How does a binder grip a surface that mixes greasy side chains, charges and exposed backbone? This site on a YqcC-like domain-containing protein from the Yersinia pseudotuberculosis complex presents all three across its helices and loops. Covering hydrophobic groups is generally favorable, but polar groups stripped of water need new partners.

The target sequence: MKVPVSGNFWVESIIMSTENKVRQSLQDIEFAMRETDLWQTVPPEAEAFESNEPFSIDTMAAEQWLQWVFLPRMYALLELNGPFPTRFAITPYFEEALSGDGRPDYSALLAQLRCLDDLLNKESE

The starting binder, a nanobody: QLQLVESGGGLVQAGGSMRLSCAASRNVINYVVGWHRQAPGKQRELVAKIVSDVTKYADSVKGRFTISRDNTKNTVYLQMNSLKVEDTAVYYCAAYLKPYGREYWGQGTQVTVSS

The predicted pose of the binder on its target:
Amino acid sequence: MKVPVSGNFWVESIIMSTENKVRQSLQDIEFAMRETDLWQTVPPEAEAFESNEPFSIDTMAAEQWLQWVFLPRMYALLELNGPFPTRFAITPYFEEALSGDGRPDYSALLAQLRCLDDLLNKESE
Amino acid sequence: QLQLVESGGGLVQAGGSMRLSCAASRNVINYVVGWHRQAPGKQRELVAKIVSDVTKYADSVKGRFTISRDNTKNTVYLQMNSLKVEDTAVYYCAAYLKPYGREYWGQGTQVTVSS
Repeated sequence: MKVPVSGNFWVESIIMSTENKVRQSLQDIEFAMRETDLWQTVPPEAEAFESNEPFSIDTMAAEQWLQWVFLPRMYALLELNGPFPTRFAITPYFEEALSGDGRPDYSALLAQLRCLDDLLNKESE
Repeated sequence: QLQLVESGGGLVQAGGSMRLSCAASRNVINYVVGWHRQAPGKQRELVAKIVSDVTKYADSVKGRFTISRDNTKNTVYLQMNSLKVEDTAVYYCAAYLKPYGREYWGQGTQVTVSS
């Protein structure tokens, strides 16, 4: 479908590839983390990256694993043009890890994580 | 504080095989790890990269080179088969967490393929 735009005679309909949808989702996650002050500027100590446990649960807070391990891994997979993880479900971990009285409302971040879970599960079908 | 040391380079005849090793001073299970090379007069180029279990290869080495890692030994390997004179270069091991984290590079190991 072609749609006129200011100064042009055509616009192709934009169909986002899975790659672009994933990239946008990762960016939306980063934005939500920044809006809730979870985004750090100094990386964890090198020892924290040695974990063999899921989510690096023994060496990192959930938001540290998300920023310093998960997001870089996903960007690397984007560069490789997939494949992305299958049977993907990280949102339940963050719903538990980010819960608690006195903490900020993380519902925007959790919504973005759920969107990514759904996107990657749909791709693996 | 992550140190990488390459080994296994040297002289090999065309058509031969060689295995490079990259010893890491710490467990690199959570890093993206790769091999790059720089031939005389050329820019450094990616040879192979591994992210979890997903690999990528430069077109010039597909089917001939295999990247792997043994996290119990903190070691990354590059198996090079069917070597060509064009594969002559200094090979570098790298570990990184781009775009947010640091990059770590080894000092390189020379691979020379003679005809």

Numbering runs sequentially along each chain, without an antibody scheme. Every structure and effect on binding here is a computational judgment of a modelled interface, not a measurement. Each mutant is compared with the parent sequence, the best design up to that point.

## Mutant 1: positions 29, 98 and 100

The binder's Y100, in CDR3, hydrogen-bonds to target E30 and lies against W39, W68, L71, P72 and Y75. Binder I29 in CDR1 only grazes the target around F49, as K98 does at P72. What follows from I to F at position 29, K to F at 98 and Y to R at 100?

Prediction: The mutant is expected to reduce affinity sharply. No reliable binding arrangement emerges, and the three effects cannot be separated.

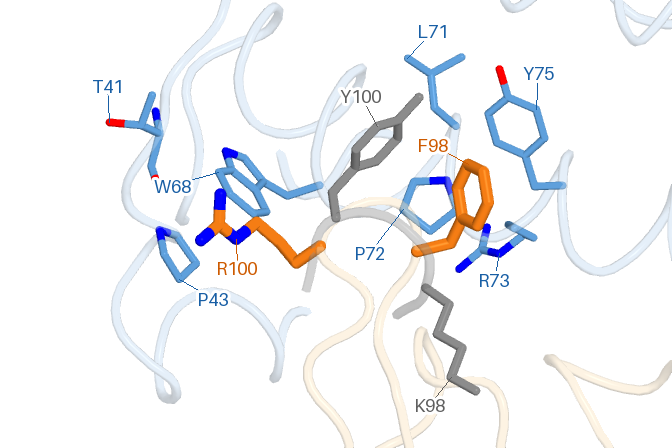
Y to R at 100 and K to F at 98, overlaid on the parent pose near target W68, P72 and Y75, with old side chains gray, new ones orange and target residues blue. Dashes in these pictures mark polar contacts in a single prediction; the text follows the consensus of the predictions, so the two can differ.

## Mutant 2: positions 30, 56 and 100

Binder N30 hydrogen-bonds to the target backbone at F49 and S51, and K56 in CDR2 does so at E79. What if we combine N to S at position 30, K to Y at 56 and Y to M at 100?

Prediction: These mutations are predicted to diminish binding greatly, leaving the nanobody's placement uncertain. Replacing three hydrogen-bonding residues together may remove too much support.

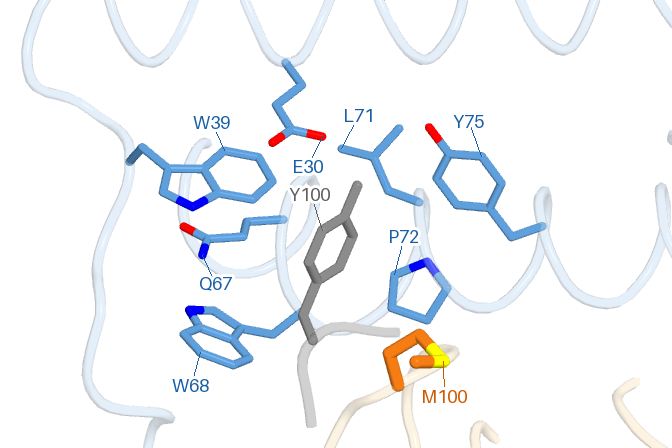
Y to M at 100, overlaid on the parent pose near target E30, W39 and W68.

## Mutant 3: positions 30, 99 and 101

Binder N30 also contacts target V69 and R73, while P99 rests on target Y75 and G101 skims W68. How about N to W at position 30, P to S at 99 and G to V at 101?

Prediction: The combination is expected to reduce affinity severely, and yields no dependable complex. Tryptophan may crowd a polar site, though either CDR3 mutation could contribute.

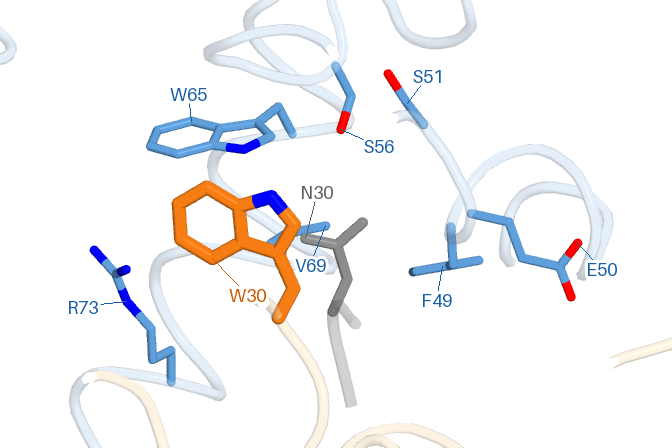
N to W at 30, with target F49, S51, V69 and R73.

## Mutant 4: positions 52, 99 and 100

Binder S52 brushes target R73, and P99 and Y100 both contact target Y75. What happens with S to L at position 52, P to T at 99 and Y to F at 100?

Prediction: This set is predicted to diminish binding steeply, with no trustworthy pose. Phenylalanine lacks the hydroxyl that could bond to target E30, but that loss is not tested alone.

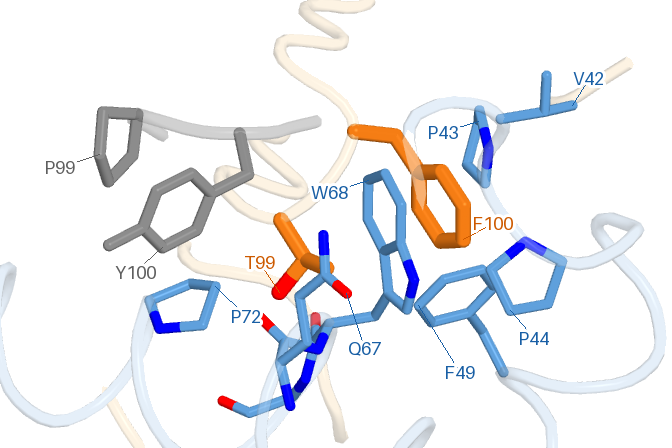
Y to F at 100 and P to T at 99, overlaid on the parent pose near target F49, W68 and P72.

## Mutant 5: position 98

Binder K98 makes only glancing contact with target P72. What does K to T at position 98 do alone?

Prediction: Even this single mutation is expected to reduce affinity greatly, and the binder cannot be placed reliably. The contacts do not explain it; perhaps branched threonine alters the shape of CDR3.

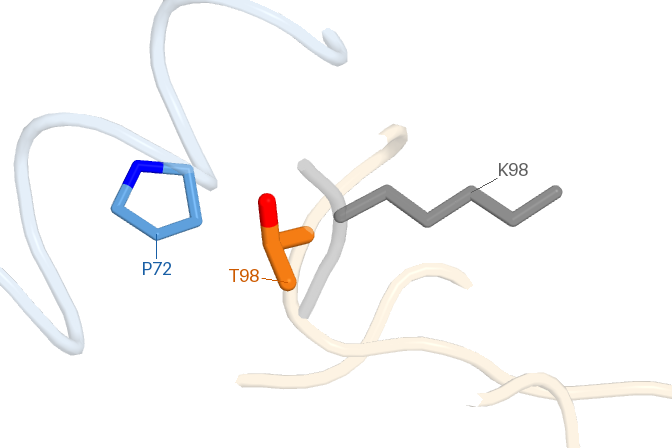
K to T at 98, beside target P72.

## Mutant 6: position 30

Binder N30 bonds to the target's R73 and to its backbone at F49 and S51. How does N to E at position 30 fare?

Prediction: Glutamate is predicted to diminish binding drastically, with no credible docking. It might attract target R73, but its charged side chain cannot donate hydrogen bonds. The site probably suits asparagine's compact amide, consistent with the serine and tryptophan mutants.

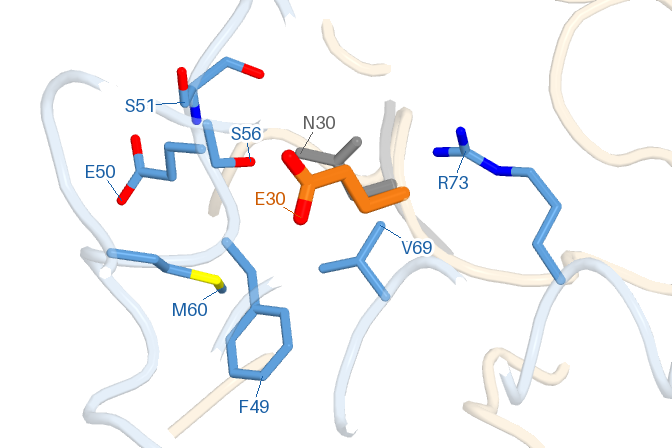
N to E at 30, overlaid on the parent pose near target F49, S51 and R73.

## Mutant 7: positions 29, 56 and 100

Binder I29 sits loosely by target F49, K56 contacts target E79 and L80, and Y100 lies against target W39 and W68. What comes of I to F at position 29, K to I at 56 and Y to R at 100?

Prediction: Together they are expected to reduce affinity by a wide margin. Without a reliable structure, we cannot assign the loss to any one mutation.

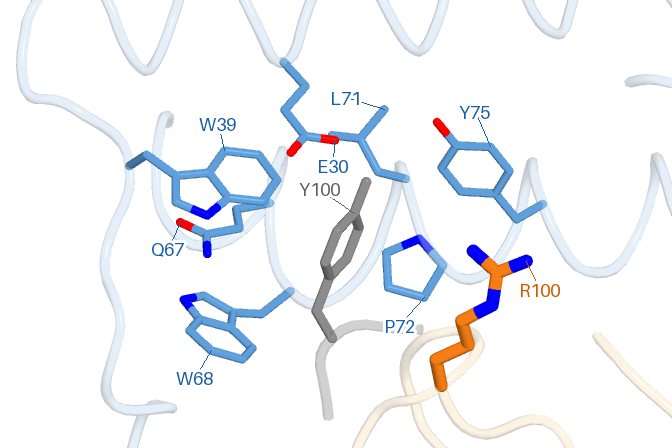
Y to R at 100, overlaid on the parent pose near target E30, W68 and Y75.

## Mutant 8: positions 98, 100 and 101

Binder K98 and G101 lightly touch target P72 and W68, respectively, while Y100 presses against both. What about K to Y at position 98, Y to K at 100 and G to D at 101?

Prediction: This mutant is predicted to diminish binding. Its Y98 settles against target P72 and Y75, but K100 and D101 find no lasting partners. The new packing apparently fails to replace what Y100 supplies.

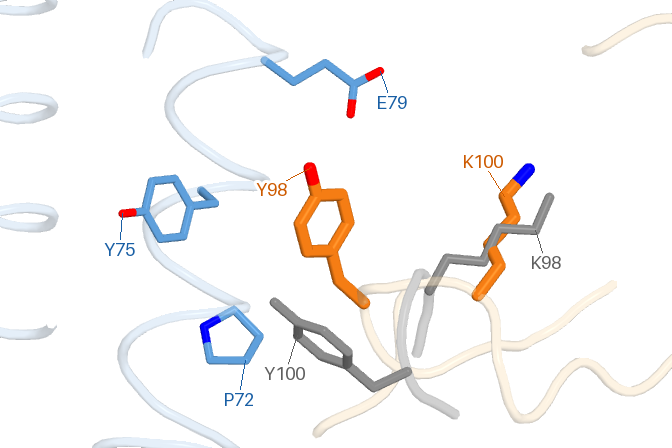
Y to K at 100 and K to Y at 98 near target P72, Y75 and E79, with the parent overlaid on the new pose.

## Mutant 9: position 56

Binder K56 bonds to the backbone of target E79 and leans on L80. What should we expect from K to W at position 56?

Prediction: Tryptophan is expected to enhance affinity, and this mutant becomes the parent sequence. It gives up the hydrogen bond but still meets target L80, which may prefer a hydrophobic neighbor. Elsewhere, binder N27 gains a hydrogen bond to target N52, and binder V54 leaves L80.

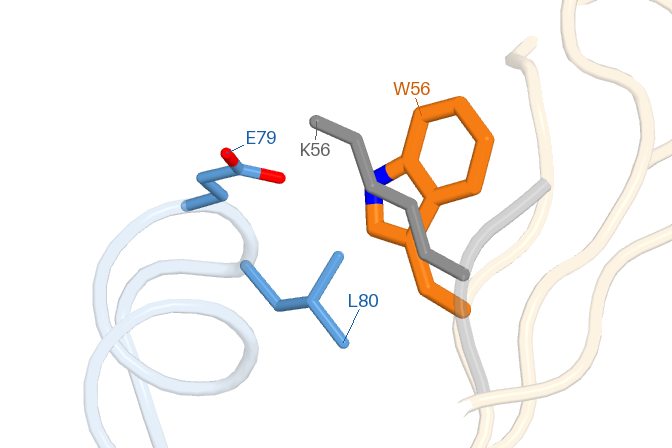
K to W at 56, with target E79 and L80.

## Mutant 10: position 99

Binder P99 rests against target Y75, and its ring constrains the CDR3 backbone. Where does P to A at position 99 lead?

Prediction: Alanine is predicted to boost binding, and joins W56 in the parent sequence. It contacts target F49 and W68, while binder Y100 moves against target P43. Some contacts go, including binder N30's bond to target S51. Removing proline probably lets the loop settle differently.

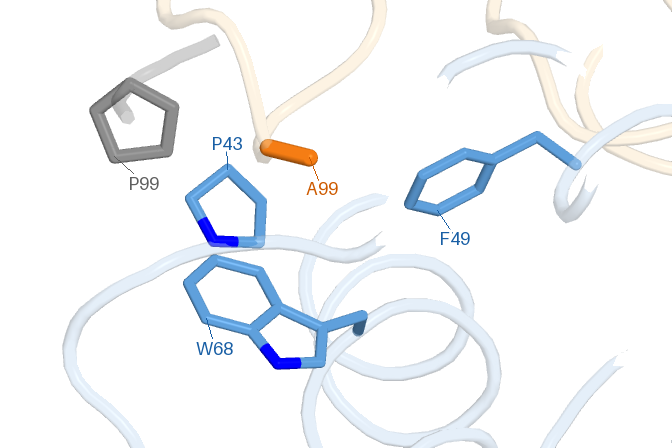
P to A at 99 near target P43, F49 and W68, with the parent overlaid on the new pose.

## Mutant 11: position 29

In this parent sequence, binder I29 lies against target N52. What is the effect of I to N at position 29?

Prediction: The swap is expected to reduce affinity strongly. The new asparagine loses that packing and merely grazes target R73. Isoleucine's particular shape may help support CDR1, which would also fit the poor showing of both phenylalanine mutants.

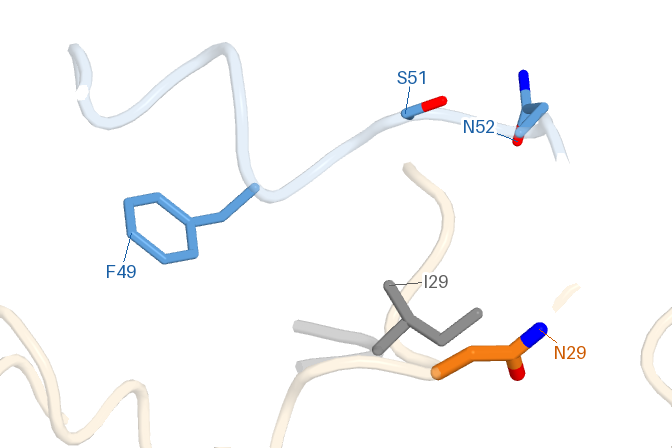
I to N at 29, with target F49, S51 and N52.

## Mutant 12: position 27

Binder N27 hydrogen-bonds to target N52 and the backbone of E50. How does the interface respond to N to Y at position 27?

Prediction: Tyrosine is predicted to diminish binding heavily, and no convincing complex remains. A long aromatic side chain probably cannot reproduce these close polar contacts.

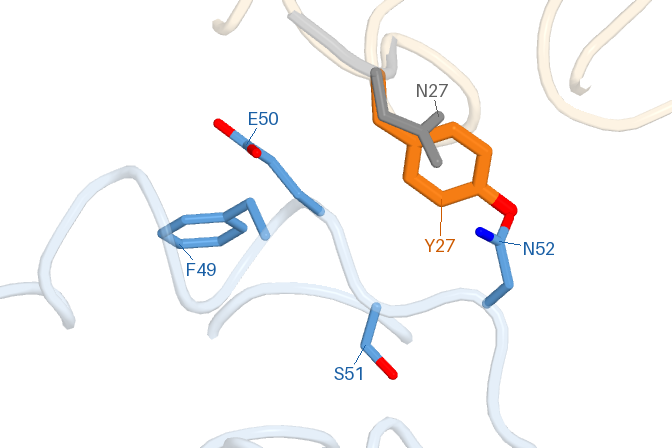
N to Y at 27, overlaid on the parent pose near target E50, S51 and N52.

## Mutant 13: position 97

Binder L97, in CDR3, sits against target F49. What if we make L to D at position 97?

Prediction: Aspartate is expected to reduce affinity sharply, leaving the binding geometry unresolved. The likely cost is placing a water-loving charge where leucine covers an aromatic ring.

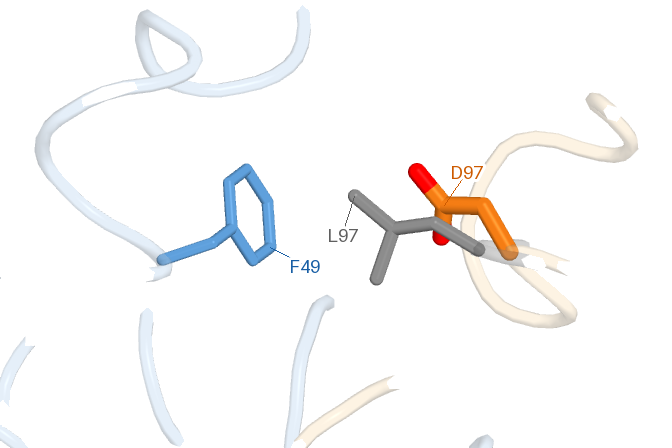
L to D at 97, overlaid on the parent pose beside target F49.

## Mutant 14: positions 32, 56 and 100

Binder V32 scarcely reaches target A76, and W56 contacts target L80. Binder Y100 now lies on target P43 and A46, bonding to the backbone of P44 and A46. What results from V to D at position 32, W to I at 56 and Y to R at 100?

Prediction: The trio is predicted to boost binding greatly, and all three enter the parent sequence. Binder R100 forms a salt bridge with target E45 and hydrogen bonds to the backbone of P43 and P44. Binder I56 keeps the L80 contact, D32 has no steady partner, and Y31 gains a hydrogen bond to target E50.

Arginine plausibly suits this acidic loop, although no mutation is isolated here. Recall that mutant 7 also carries I56 and R100. The shift in CDR3 that accompanies A99 may explain the contrast, but positions 29 and 32 differ too.

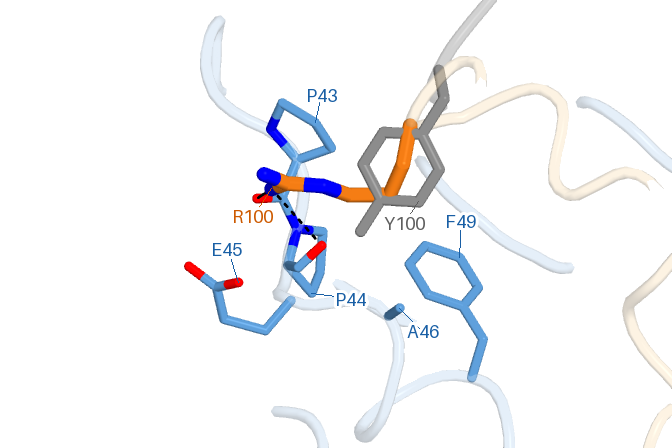
Y to R at 100, with target P43, P44 and E45.

## Mutant 15: position 56

Binder I56 rests on target L80. Does I to L at position 56 matter?

Prediction: Leucine is expected to leave affinity essentially unchanged, so the parent sequence keeps isoleucine. The L80 contact persists, though binder R102 loses touch with target A46. Either hydrophobic isomer seems adequate.

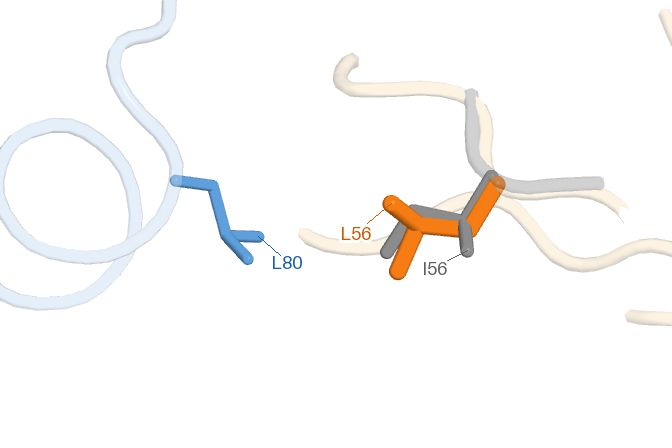
I to L at 56, beside target L80.

## Mutant 16: positions 56, 102 and 104

Binder I56 meets target L80, while in CDR3, R102 lies against target A46 and Y104 just brushes it. What about I to Y at position 56, R to W at 102 and Y to V at 104?

Prediction: These mutations are predicted to diminish binding severely. Binder Y56 and W102 retain the contacts with target L80 and A46, but V104 has no stable partner, and binder Y31 loses its hold on target E50. Other contacts appear, so the size of the drop has no clear explanation.

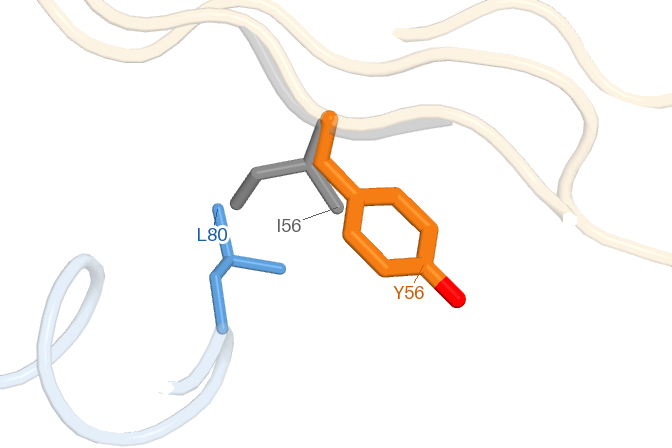
I to Y at 56 beside target L80, with the parent overlaid on the new pose.

## What does this target want?

The best design overall is mutant 14, expected to enhance affinity greatly over the start. It carries V to D at position 32, K to I at 56, P to A at 99 and Y to R at 100.

Its sequence: QLQLVESGGGLVQAGGSMRLSCAASRNVINYDVGWHRQAPGKQRELVAKIVSDVTIYADSVKGRFTISRDNTKNTVYLQMNSLKVEDTAVYYCAAYLKARGREYWGQGTQVTVSS

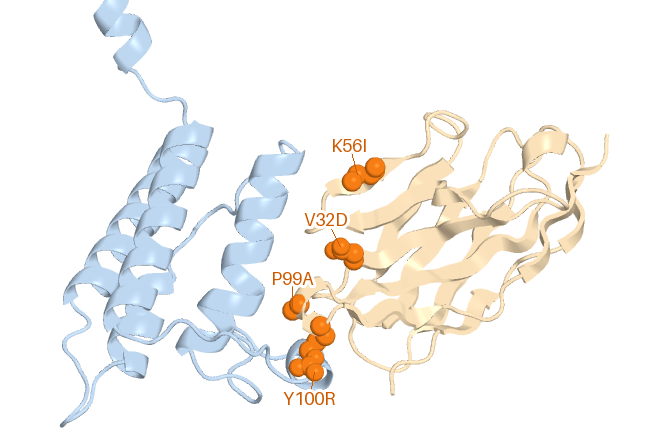
The whole final complex, with the target pale blue, the binder pale orange and side chains that differ from the start as orange spheres.

The predictions favor compact amides at binder positions 27 and 30, bonding to the target stretch from F49 to N52, with binder R26 and Y31 engaging target E50. They favor hydrophobic cover in two places: binder L97 and A99 over target F49, and binder V51, V54 and isoleucine or leucine at 56 around target L80. In the company of A99, D32 and I56, they favor arginine at binder position 100, reaching target E45 and the adjacent backbone.

They disfavor acidic residues at binder positions 30 and 97, tyrosine at 27, asparagine at 29 and threonine at 98. Those last two suggest caution even where a residue makes little contact with the target.